# A nanobody against the helical face of a DUF2769 protein

The surface covered by this nanobody was a patch of helices and loops on a DUF2769 domain-containing protein from Methanobacterium. Leucine, methionine and aromatic side chains formed a hydrophobic area there, bordered by polar and charged residues.

Target sequence: MGKVDYTLENMLKCTCGKCPVQSYNACFKERTGKIQKMEAKGVDTVSLLEPEEFPWLYCATCKATCSNFSFEEECVCKDCDVWKENDLKENNPTKYYCRDGKAR

Starting nanobody sequence: QVQLQESGGGLVQPGGSLRLSCAASGRTFSNLDMSWFRQAPGKEREFVAVAEGIGGSTFYADSVQGRFTVSRDDAKNTVYLQMNSLKPEDTAVYYCAIGKKFTDFTWYGYWGQGTQVTVSA

Backbone model:
């Protein structure tokens, strides 16, 4: 069991979608574009997609499958309510779950 | 369990008005965007309007700008769509959606089941 629950509430609180580590990455933009297109067709993405297919909430799921993220950029976990509510500042890893995988 | 329920749809003549409501239950959504989409038969869903949770800004599709007004009551977890000067091309199923804004995109995790609006002579 991971430290962070995979829930819709946590997905909606997650700040990874705004993180400069991934937000300018072409693979990330392609993944979010695919989700938008599915929603435009009326697809319930939460029911249809596996957790690993969403490019956020990595602290609850697994490391990102996109490559070439800008890990020199500052991770925004310190501003994330999911991170704060689950005391991840005391965890190992403490940040960059998109690189290092879910919080344990 | 979170539920979104739209109401206020119906049949109206061109030039008429309707007011849609969408009540959300199960949790508080004050920091999330509350939006309206619509889908005409054989077409993809299209954005209509958003009432942003943070900042309180509103935005509209060009096709409804000046005719529709979106608002929200966070104490009631409810978003409204006042539709004036209705045209036959506004005929659609109207959906409310609640989502989180990212840099270039909004992801809508919660969707209602829709309410039919029909504008015909």
């Amino acid at each position: 069991m991971g430290k962070v629950d995979y829930t819709l509430e946590n997905m909606l609180k997650c700040t990874c979608g705004k993180c400069p580590v991934q937000s300018y990455n072409a693979c990330f933009k392609e993944r979010t574009g695919k989700i938008q297109k599915m929603e435009a067709k009326g697809v319930d993405t939460v029911s249809l997609l596996e957790p690993e297919e969403f490019p956020w909430l990595y602290c609850a799921t697994c490391k990102a499958t996109c490559s070439n993220f800008s890990f020199e950029e500052e991770c925004v976990c310190k501003d994330c309510d999911v991170w704060k509510e689950n005391d991840l500042k005391e965890n190992n890893p403490t940040k960059y779950y998109c690189r290092d995988g879910k919080a344990r | 369990q979170v539920q979104l329920q739209e109401s206020g749809g119906g049949l109206v003549q061109p030039g008429g008005s309707l007011r849609l409501s969408c009540a959300a239950s199960g949790r508080t959504f004050s920091n999330l965007d509350m939006s309206w989409f619509r889908q005409a038969p054989g077409k993809e869903r299209e954005f209509v309007a958003v009432a942003e949770g943070i900042g309180g800004s509103t935005f509209y599709a060009d096709s409804v700008q000046g005719r529709f007004t979106v608002s929200r009551d966070d104490a009631k977890n409810t978003v409204y769509l006042q539709m004036n000067s209705l045209k036959p091309e506004d005929t659609a199923v109207y959906y409310c959606a609640i989502g989180k804004k990212f840099t270039d995109f909004t992801w809508y995790g919660y969707w209602g089941q829709g309410t039919q609006v029909t504008v015909s002579a």

Residues are numbered sequentially along each chain, with no antibody scheme applied. The nanobody made most of its contacts through CDR3, its third binding loop, while its framework residues Glu44 and Arg45 lay against target Ala40, Lys41 and Gly42. Each variant was built on the best design so far, called the template. All structures and binding effects were computed, so experiments might tell a different story.

## CDR3 and the hydrophobic patch

The first variant was p.Phe102Gly + p.Trp107Asn. Binder Phe102 had rested on target Gly17 and Trp56. Binder Trp107 had nestled among target Leu8, Met11, Leu12, Val46, Phe54 and Trp56, with hydrogen bonds to Glu39 and Thr45. On this prediction, the pair would make binding far weaker. No reliable pose emerged, probably because glycine and asparagine could not replace so much nonpolar surface.

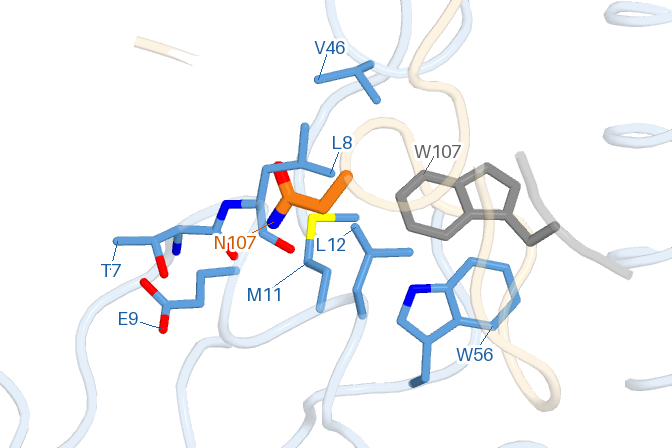
Mutation p.Trp107Asn is laid onto the template's pose near target Leu8, Met11 and Trp56, with the old side chain gray, the new one orange and target residues blue. In every panel, a dashed line is a polar contact in that particular model; some don't hold up in repeat predictions, and the text doesn't count them.

The same aromatic residues were changed in p.Phe102Leu + p.Trp107Phe. With the template as the baseline, these mutations raised predicted affinity, and the variant became the new template. Binder Leu102 still met target Gly17 and Trp56. Binder Phe107 gave up the hydrogen bonds and target Val46, but kept the other hydrophobic partners and added Ile35. A smaller, wholly nonpolar ring may have fitted the patch better, although neither mutation was tested alone.

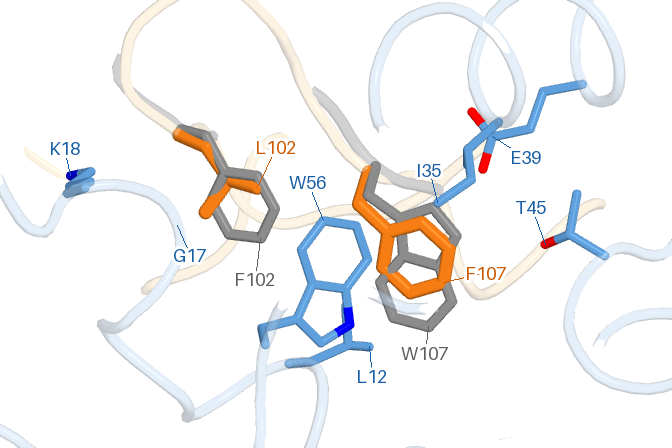
Mutations p.Phe102Leu + p.Trp107Phe are shown with target Gly17, Ile35, Glu39 and Trp56.

## CDR3 along the target backbone

In p.Lys100Arg + p.Thr103Trp, both original residues had hydrogen-bonded to the target's backbone: Lys100 at Leu12 and Lys13, and Thr103 at Gly17. The lysine had also lain along target Leu12 to Cys14. Modelled engagement of the target waned sharply. The variant could not be placed with confidence, so no contacts showed which larger side chain was at fault.

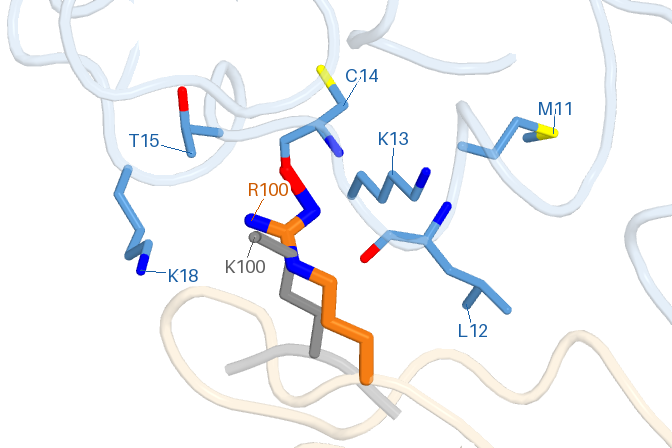
Mutation p.Lys100Arg appears beside target Leu12, Lys13 and Cys14.

The variant p.Thr28Asn + p.Thr103Trp combined the same tryptophan with a change at binder Thr28, a CDR1 residue with no lasting target contact. The takeaway was that predicted binding held steady, and the template was kept. Binder Trp103 reached target Lys18, Ser23 and Tyr24, hydrogen-bonding to the tyrosine, while binder Asn28 remained uninvolved. Binder Lys100 lost its bonds to the target backbone, perhaps cancelling the gain. Because tryptophan was tolerated here, arginine looked the likelier liability in the preceding variant.

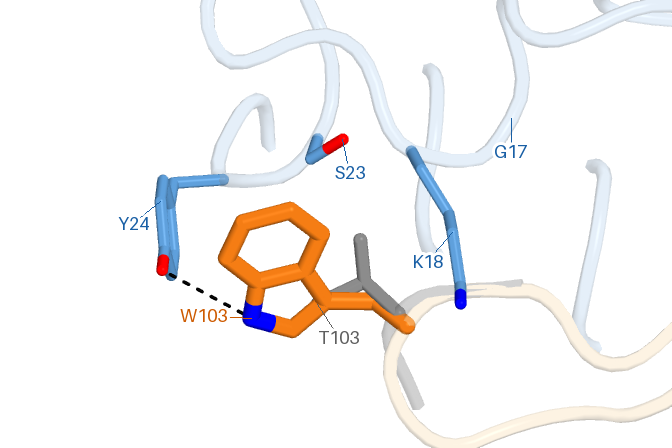
Mutation p.Thr103Trp is drawn with target Gly17, Lys18, Ser23 and Tyr24.

Next, p.Lys100Arg + p.Gly109Val replaced the backbone-binding lysine and binder Gly109, which only grazed target Leu8 and Leu12. In this model, the pair appeared to leave the nanobody far worse at binding. No dependable pose was found. Arginine was again a suspect, since its broad, flat tip may not fit where lysine's compact amine met the backbone.

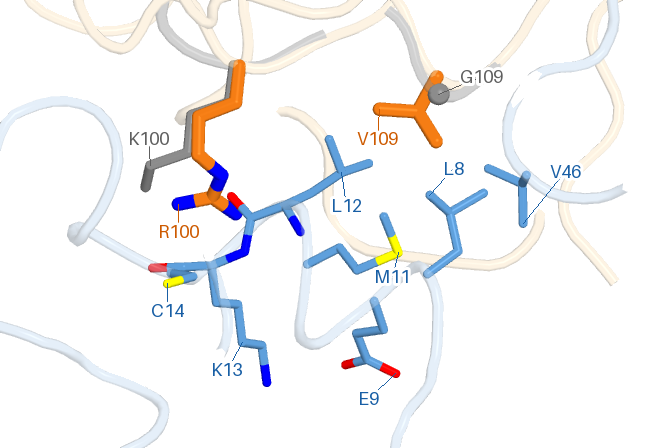
Mutations p.Lys100Arg + p.Gly109Val are overlaid on the template's pose near target Leu8, Leu12 and Lys13.

## CDR3 beside target Gln36 and Trp56

The variant p.Phe105Ser + p.Phe107Leu altered binder Phe105, which lay against target Thr32, Gln36 and Trp56, and binder Phe107 in the hydrophobic patch. On this prediction, the mutations would weaken binding greatly. The nanobody had no convincing placement, suggesting that at least one of these rings helped to seat the loop.

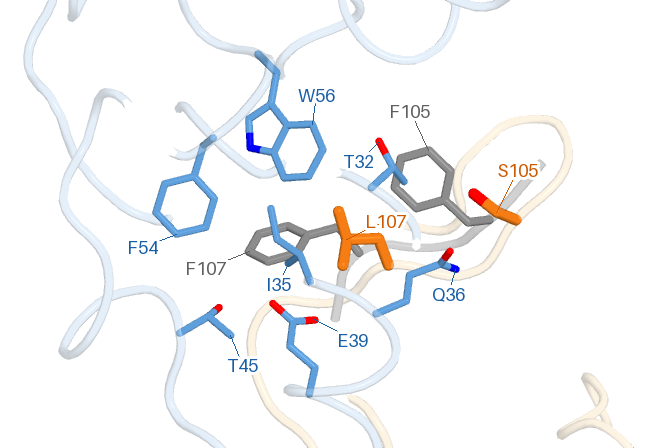
Mutations p.Phe105Ser + p.Phe107Leu appear among target Thr32, Gln36, Phe54 and Trp56.

With p.Thr103Ala + p.Phe107His, the changes fell on the threonine bonded to target Gly17 and the ring touching target Met11, Phe54 and Trp56. Relative to the template, computed affinity dropped steeply, and the pose became uncertain. Burying polar histidine among hydrophobic residues was plausibly costly, though losing the threonine hydroxyl may also have mattered.

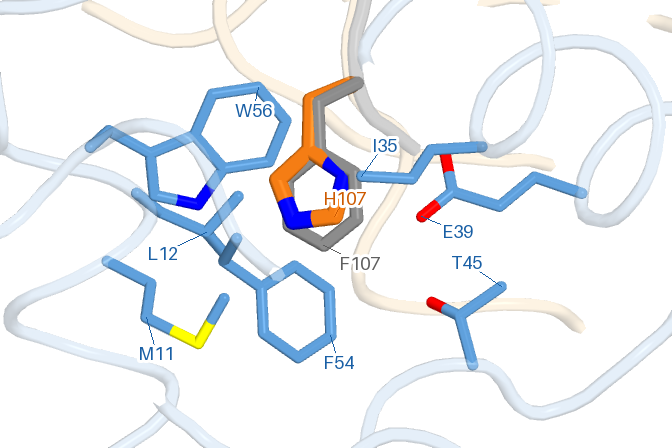
Mutation p.Phe107His is shown with target Met11, Ile35, Phe54 and Trp56.

The variant p.Thr106Phe + p.Phe107Leu changed that ring together with binder Thr106, which had brushed target Glu39. Predicted engagement fell away markedly, leaving no trustworthy pose. Leucine preserved hydrophobicity, so the flat shape of phenylalanine may have counted too, but added bulk at position 106 was another possible cause.

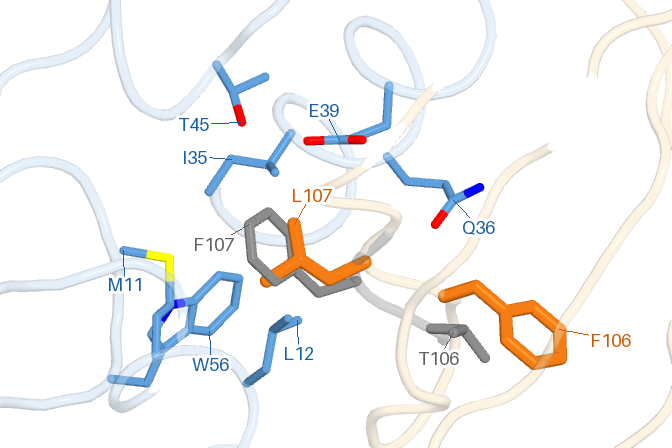
Mutations p.Thr106Phe + p.Phe107Leu are drawn near target Ile35, Gln36, Glu39 and Trp56.

In p.Phe105Thr + p.Gly109Ile, branched side chains replaced the ring on target Thr32, Gln36 and Trp56 and the glycine near target Leu8 and Leu12. The takeaway was that modelled binding deteriorated badly. No pose was secure enough to interpret. Threonine may have been too small to cover the ring's site, although its effect could not be separated from that of isoleucine.

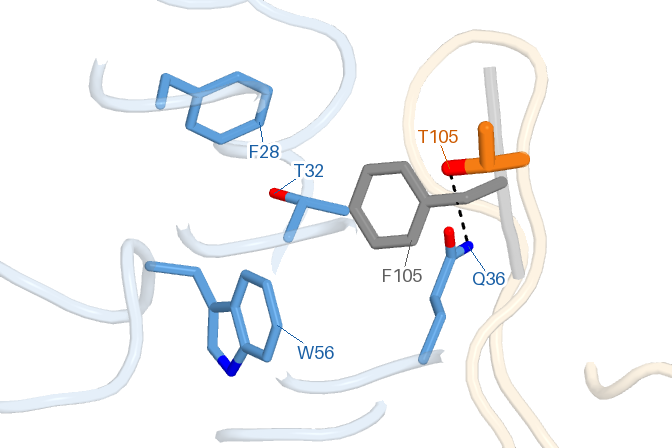
Mutation p.Phe105Thr appears with target Phe28, Thr32, Gln36 and Trp56.

## The surface around target Leu8 and Leu12

The variant p.Gly109Phe + p.Tyr110His changed neighbors facing target Leu8 and Leu12, which the glycine skimmed and the tyrosine pressed against. In this model, the nanobody appeared much worse at binding and had no well-defined position. Phenylalanine may have crowded the site, or histidine may have covered the leucines less well than tyrosine.

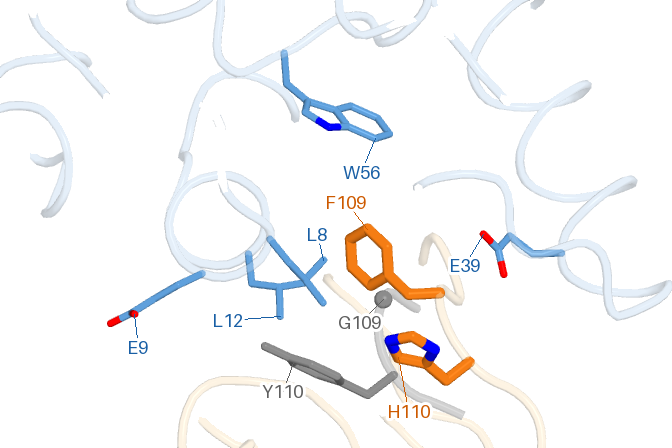
Mutations p.Gly109Phe + p.Tyr110His are shown beside target Leu8, Glu9 and Leu12.

Then came p.Gly99Met + p.Tyr108His. Binder Gly99 had scarcely reached target Leu12, and binder Tyr108 had used its backbone to hydrogen-bond with target Glu39. On this prediction, binding would be far weaker. No reliable complex resulted, and the modest original contacts did not explain why. Glycine permits backbone angles that other residues resist, so a change in loop shape was one possibility.

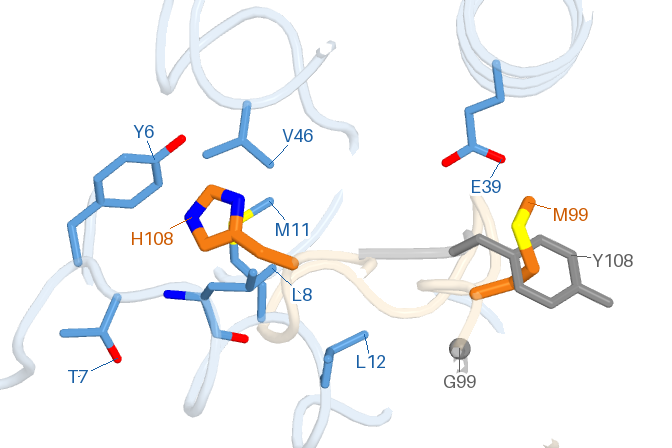
Mutations p.Gly99Met + p.Tyr108His are laid onto the template's pose near target Leu8, Leu12 and Glu39.

The variant p.Lys100Pro + p.Leu102Phe replaced the lysine bonded to target Leu12 and Lys13 and the leucine resting on target Gly17 and Trp56. Predicted affinity stayed near baseline, and the template was unchanged. Binder Pro100 touched only target Leu12, while Phe102 kept the leucine's partners. Elsewhere, binder Thr103 gained target Tyr24, binder Phe107 traded target Leu8 for Glu39, and binder Leu32 and Arg45 lost their respective contact with target Leu12 and hydrogen bond to Ala40. Gains and losses seemed to balance.

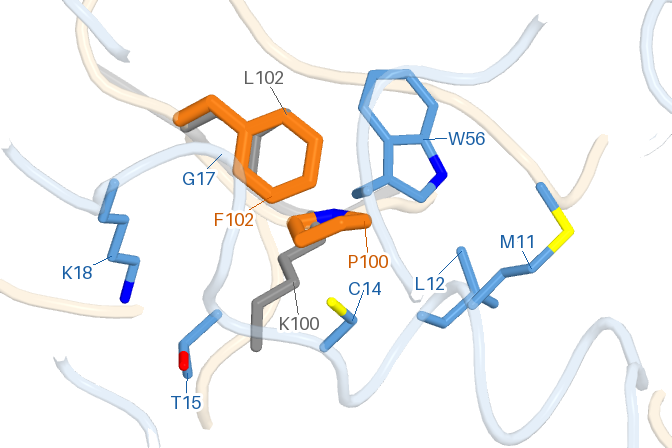
Mutations p.Lys100Pro + p.Leu102Phe appear with target Leu12, Cys14, Gly17 and Trp56.

In p.Ile54Ser + p.Gly109Val, the CDR2 isoleucine had made no steady contact, and the glycine had grazed target Leu8 and Leu12. Modelled engagement intensified greatly, and this variant became the template.

Binder Val109 now packed against both leucines, while Ser54 still had no steady partner. Binder Arg27 gained a salt bridge to target Glu9, and binder Phe37 met target Gly42. Binder Lys100 gained a hydrogen bond to the backbone of target Met11 and lost the one to Lys13, and binder Arg45 released target Ala40. Valine plausibly filled a hydrophobic gap and resettled the interface. It could not take sole credit, however, since serine came with it and the same valine had fared poorly alongside Arg100.

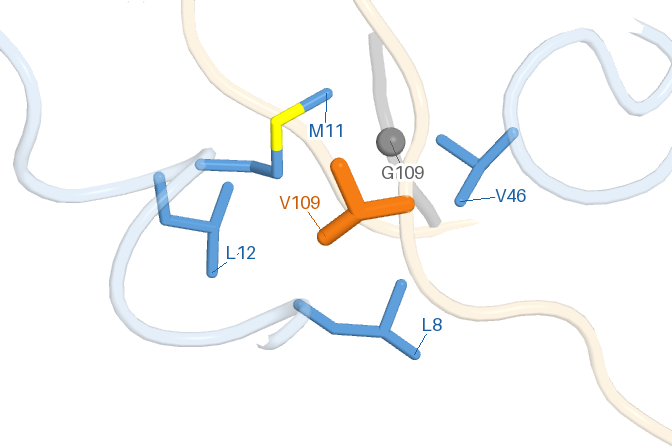
Mutation p.Gly109Val is drawn among target Leu8, Met11, Leu12 and Val46.

## CDR1 and CDR3 between target Glu9 and Glu39

The variant p.Arg27Lys + p.Gly99Asn changed the arginine paired with target Glu9 and the glycine beside target Leu12. The takeaway was a severe deterioration in predicted binding, with no credible pose. Lysine kept the positive charge but may have lacked arginine's reach. Alternatively, position 99 may have had no room for a side chain.

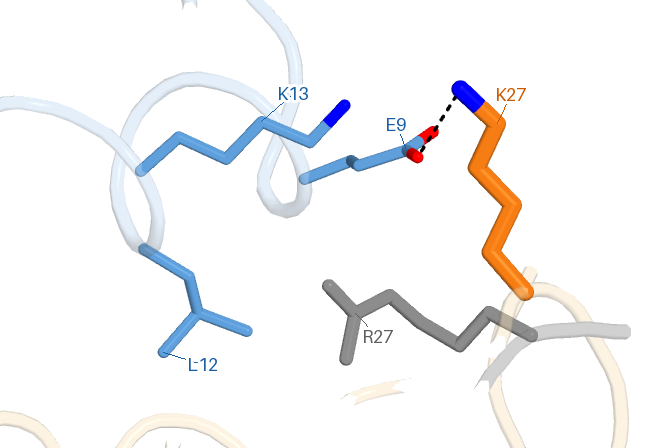
Mutation p.Arg27Lys is shown with target Glu9, Leu12 and Lys13.

With p.Gly99Trp + p.Tyr108Lys, that glycine changed alongside the tyrosine whose backbone bonded to target Glu39. In this model, the pair appeared to leave the nanobody far worse at binding, and its placement was unresolved. Methionine, asparagine and tryptophan at position 99 had all accompanied large losses, suggesting a need for glycine, although each came with another mutation.

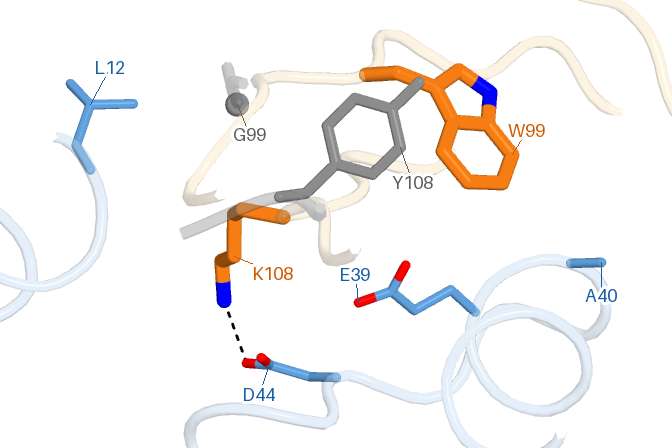
Mutations p.Gly99Trp + p.Tyr108Lys appear near target Leu12, Glu39, Ala40 and Asp44.

The pair p.Lys100Pro + p.Leu102Phe was then applied to the current template. Here binder Lys100 touched target Leu12 and bonded to the backbone of Met11 and Cys14, while binder Leu102 rested on target Trp56. On this prediction, binding would be far weaker, and no firm pose was obtained. A previously neutral pair had become harmful, perhaps because the resettled loop relied more on lysine's bonds or could no longer accommodate proline.

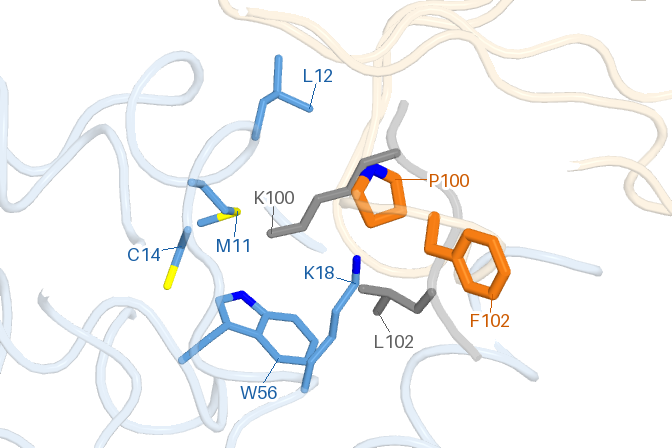
Mutations p.Lys100Pro + p.Leu102Phe are drawn with target Met11, Leu12, Cys14 and Trp56.

In p.Phe105Gly + p.Phe107Leu, the first ring had covered target Thr32, Ile35, Gln36 and Glu39, and the second target Met11, Val46, Phe54 and Trp56. Against the template, the mutations lowered computed affinity greatly. Binder Gly105 merely brushed target Gln36, binder Leu107 retained only target Trp56, and the backbone of binder Asp104 lost its hydrogen bond to target Gln36. The loss of broad aromatic packing was the likely cause.

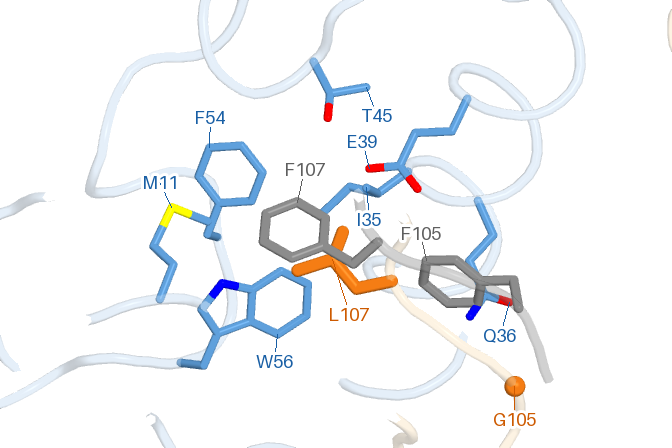
Mutations p.Phe105Gly + p.Phe107Leu are shown among target Met11, Ile35, Gln36 and Trp56.

The variant p.Leu32Thr + p.Tyr108Gln altered a CDR1 leucine lying on target Leu12 and the tyrosine bonded to target Glu39. Predicted engagement waned, and the template stood. Binder Thr32 still touched Leu12, and binder Gln108 kept the backbone bond while also packing against Glu39. Elsewhere, binder Phe37 left target Gly42, and binder Asp104 and Tyr110 lost hydrogen bonds to target Gln36 and Glu9, respectively. These losses may have outweighed the gains, which included a restored bond from binder Arg45 to target Ala40.

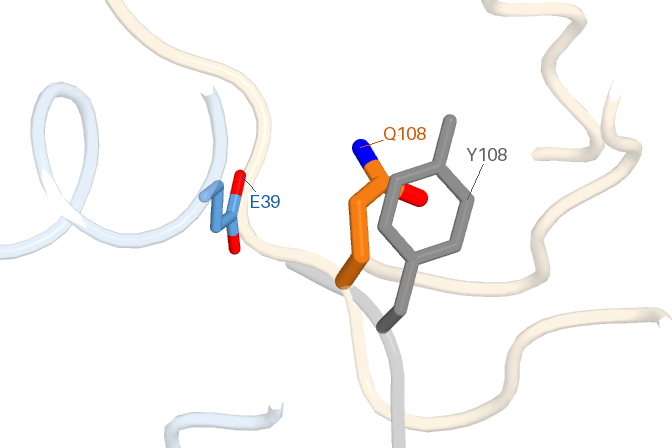
Mutation p.Tyr108Gln appears beside target Glu39.

## The whole interface

The best design carried p.Ile54Ser + p.Phe102Leu + p.Trp107Phe + p.Gly109Val. It had a confidently modelled interface and was predicted to bind far better than the starting nanobody.

Final sequence: QVQLQESGGGLVQPGGSLRLSCAASGRTFSNLDMSWFRQAPGKEREFVAVAEGSGGSTFYADSVQGRFTVSRDDAKNTVYLQMNSLKPEDTAVYYCAIGKKLTDFTFYVYWGQGTQVTVSA

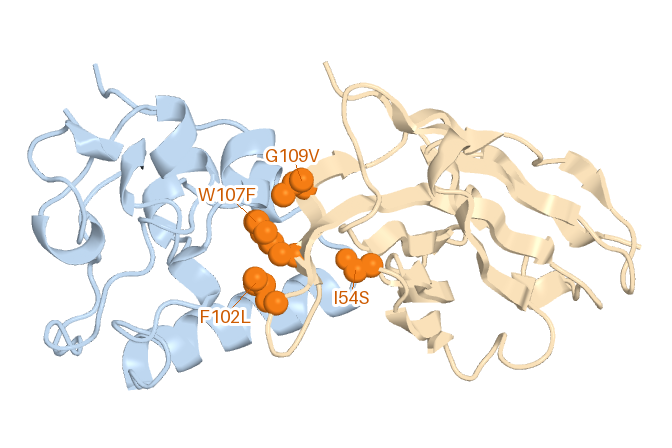
The final complex is shown with the target pale blue, the binder pale orange and the side chains that differ from the start as orange spheres.

The predictions favored a hydrophobic CDR3 core. Phenylalanine at 105 covered the target helix from Thr32 to Glu39, and phenylalanine at 107 met target Met11, Val46, Phe54 and Trp56. Leucine at 102 also rested on target Trp56, valine at 109 and tyrosine at 110 covered target Leu8 and Leu12, and CDR1 leucine 32 added support at Leu12.

Around that core, they favored lysine at 100 for the target backbone, arginine at 27 opposite target Glu9 and glutamate at 44 opposite target Lys41. The binder's backbone at 104 and 108 bonded to target Gln36 and Glu39, and its framework residues Phe37, Arg45 and Trp111 gathered around target Gly42.

With the caution that mutations always came in pairs, the predictions argued against small or polar residues at 105, leucine or polar residues at 107, arginine at 100 and replacing glycine at 99. In the best design, they also favored keeping proline out of position 100, even though an earlier template had tolerated it.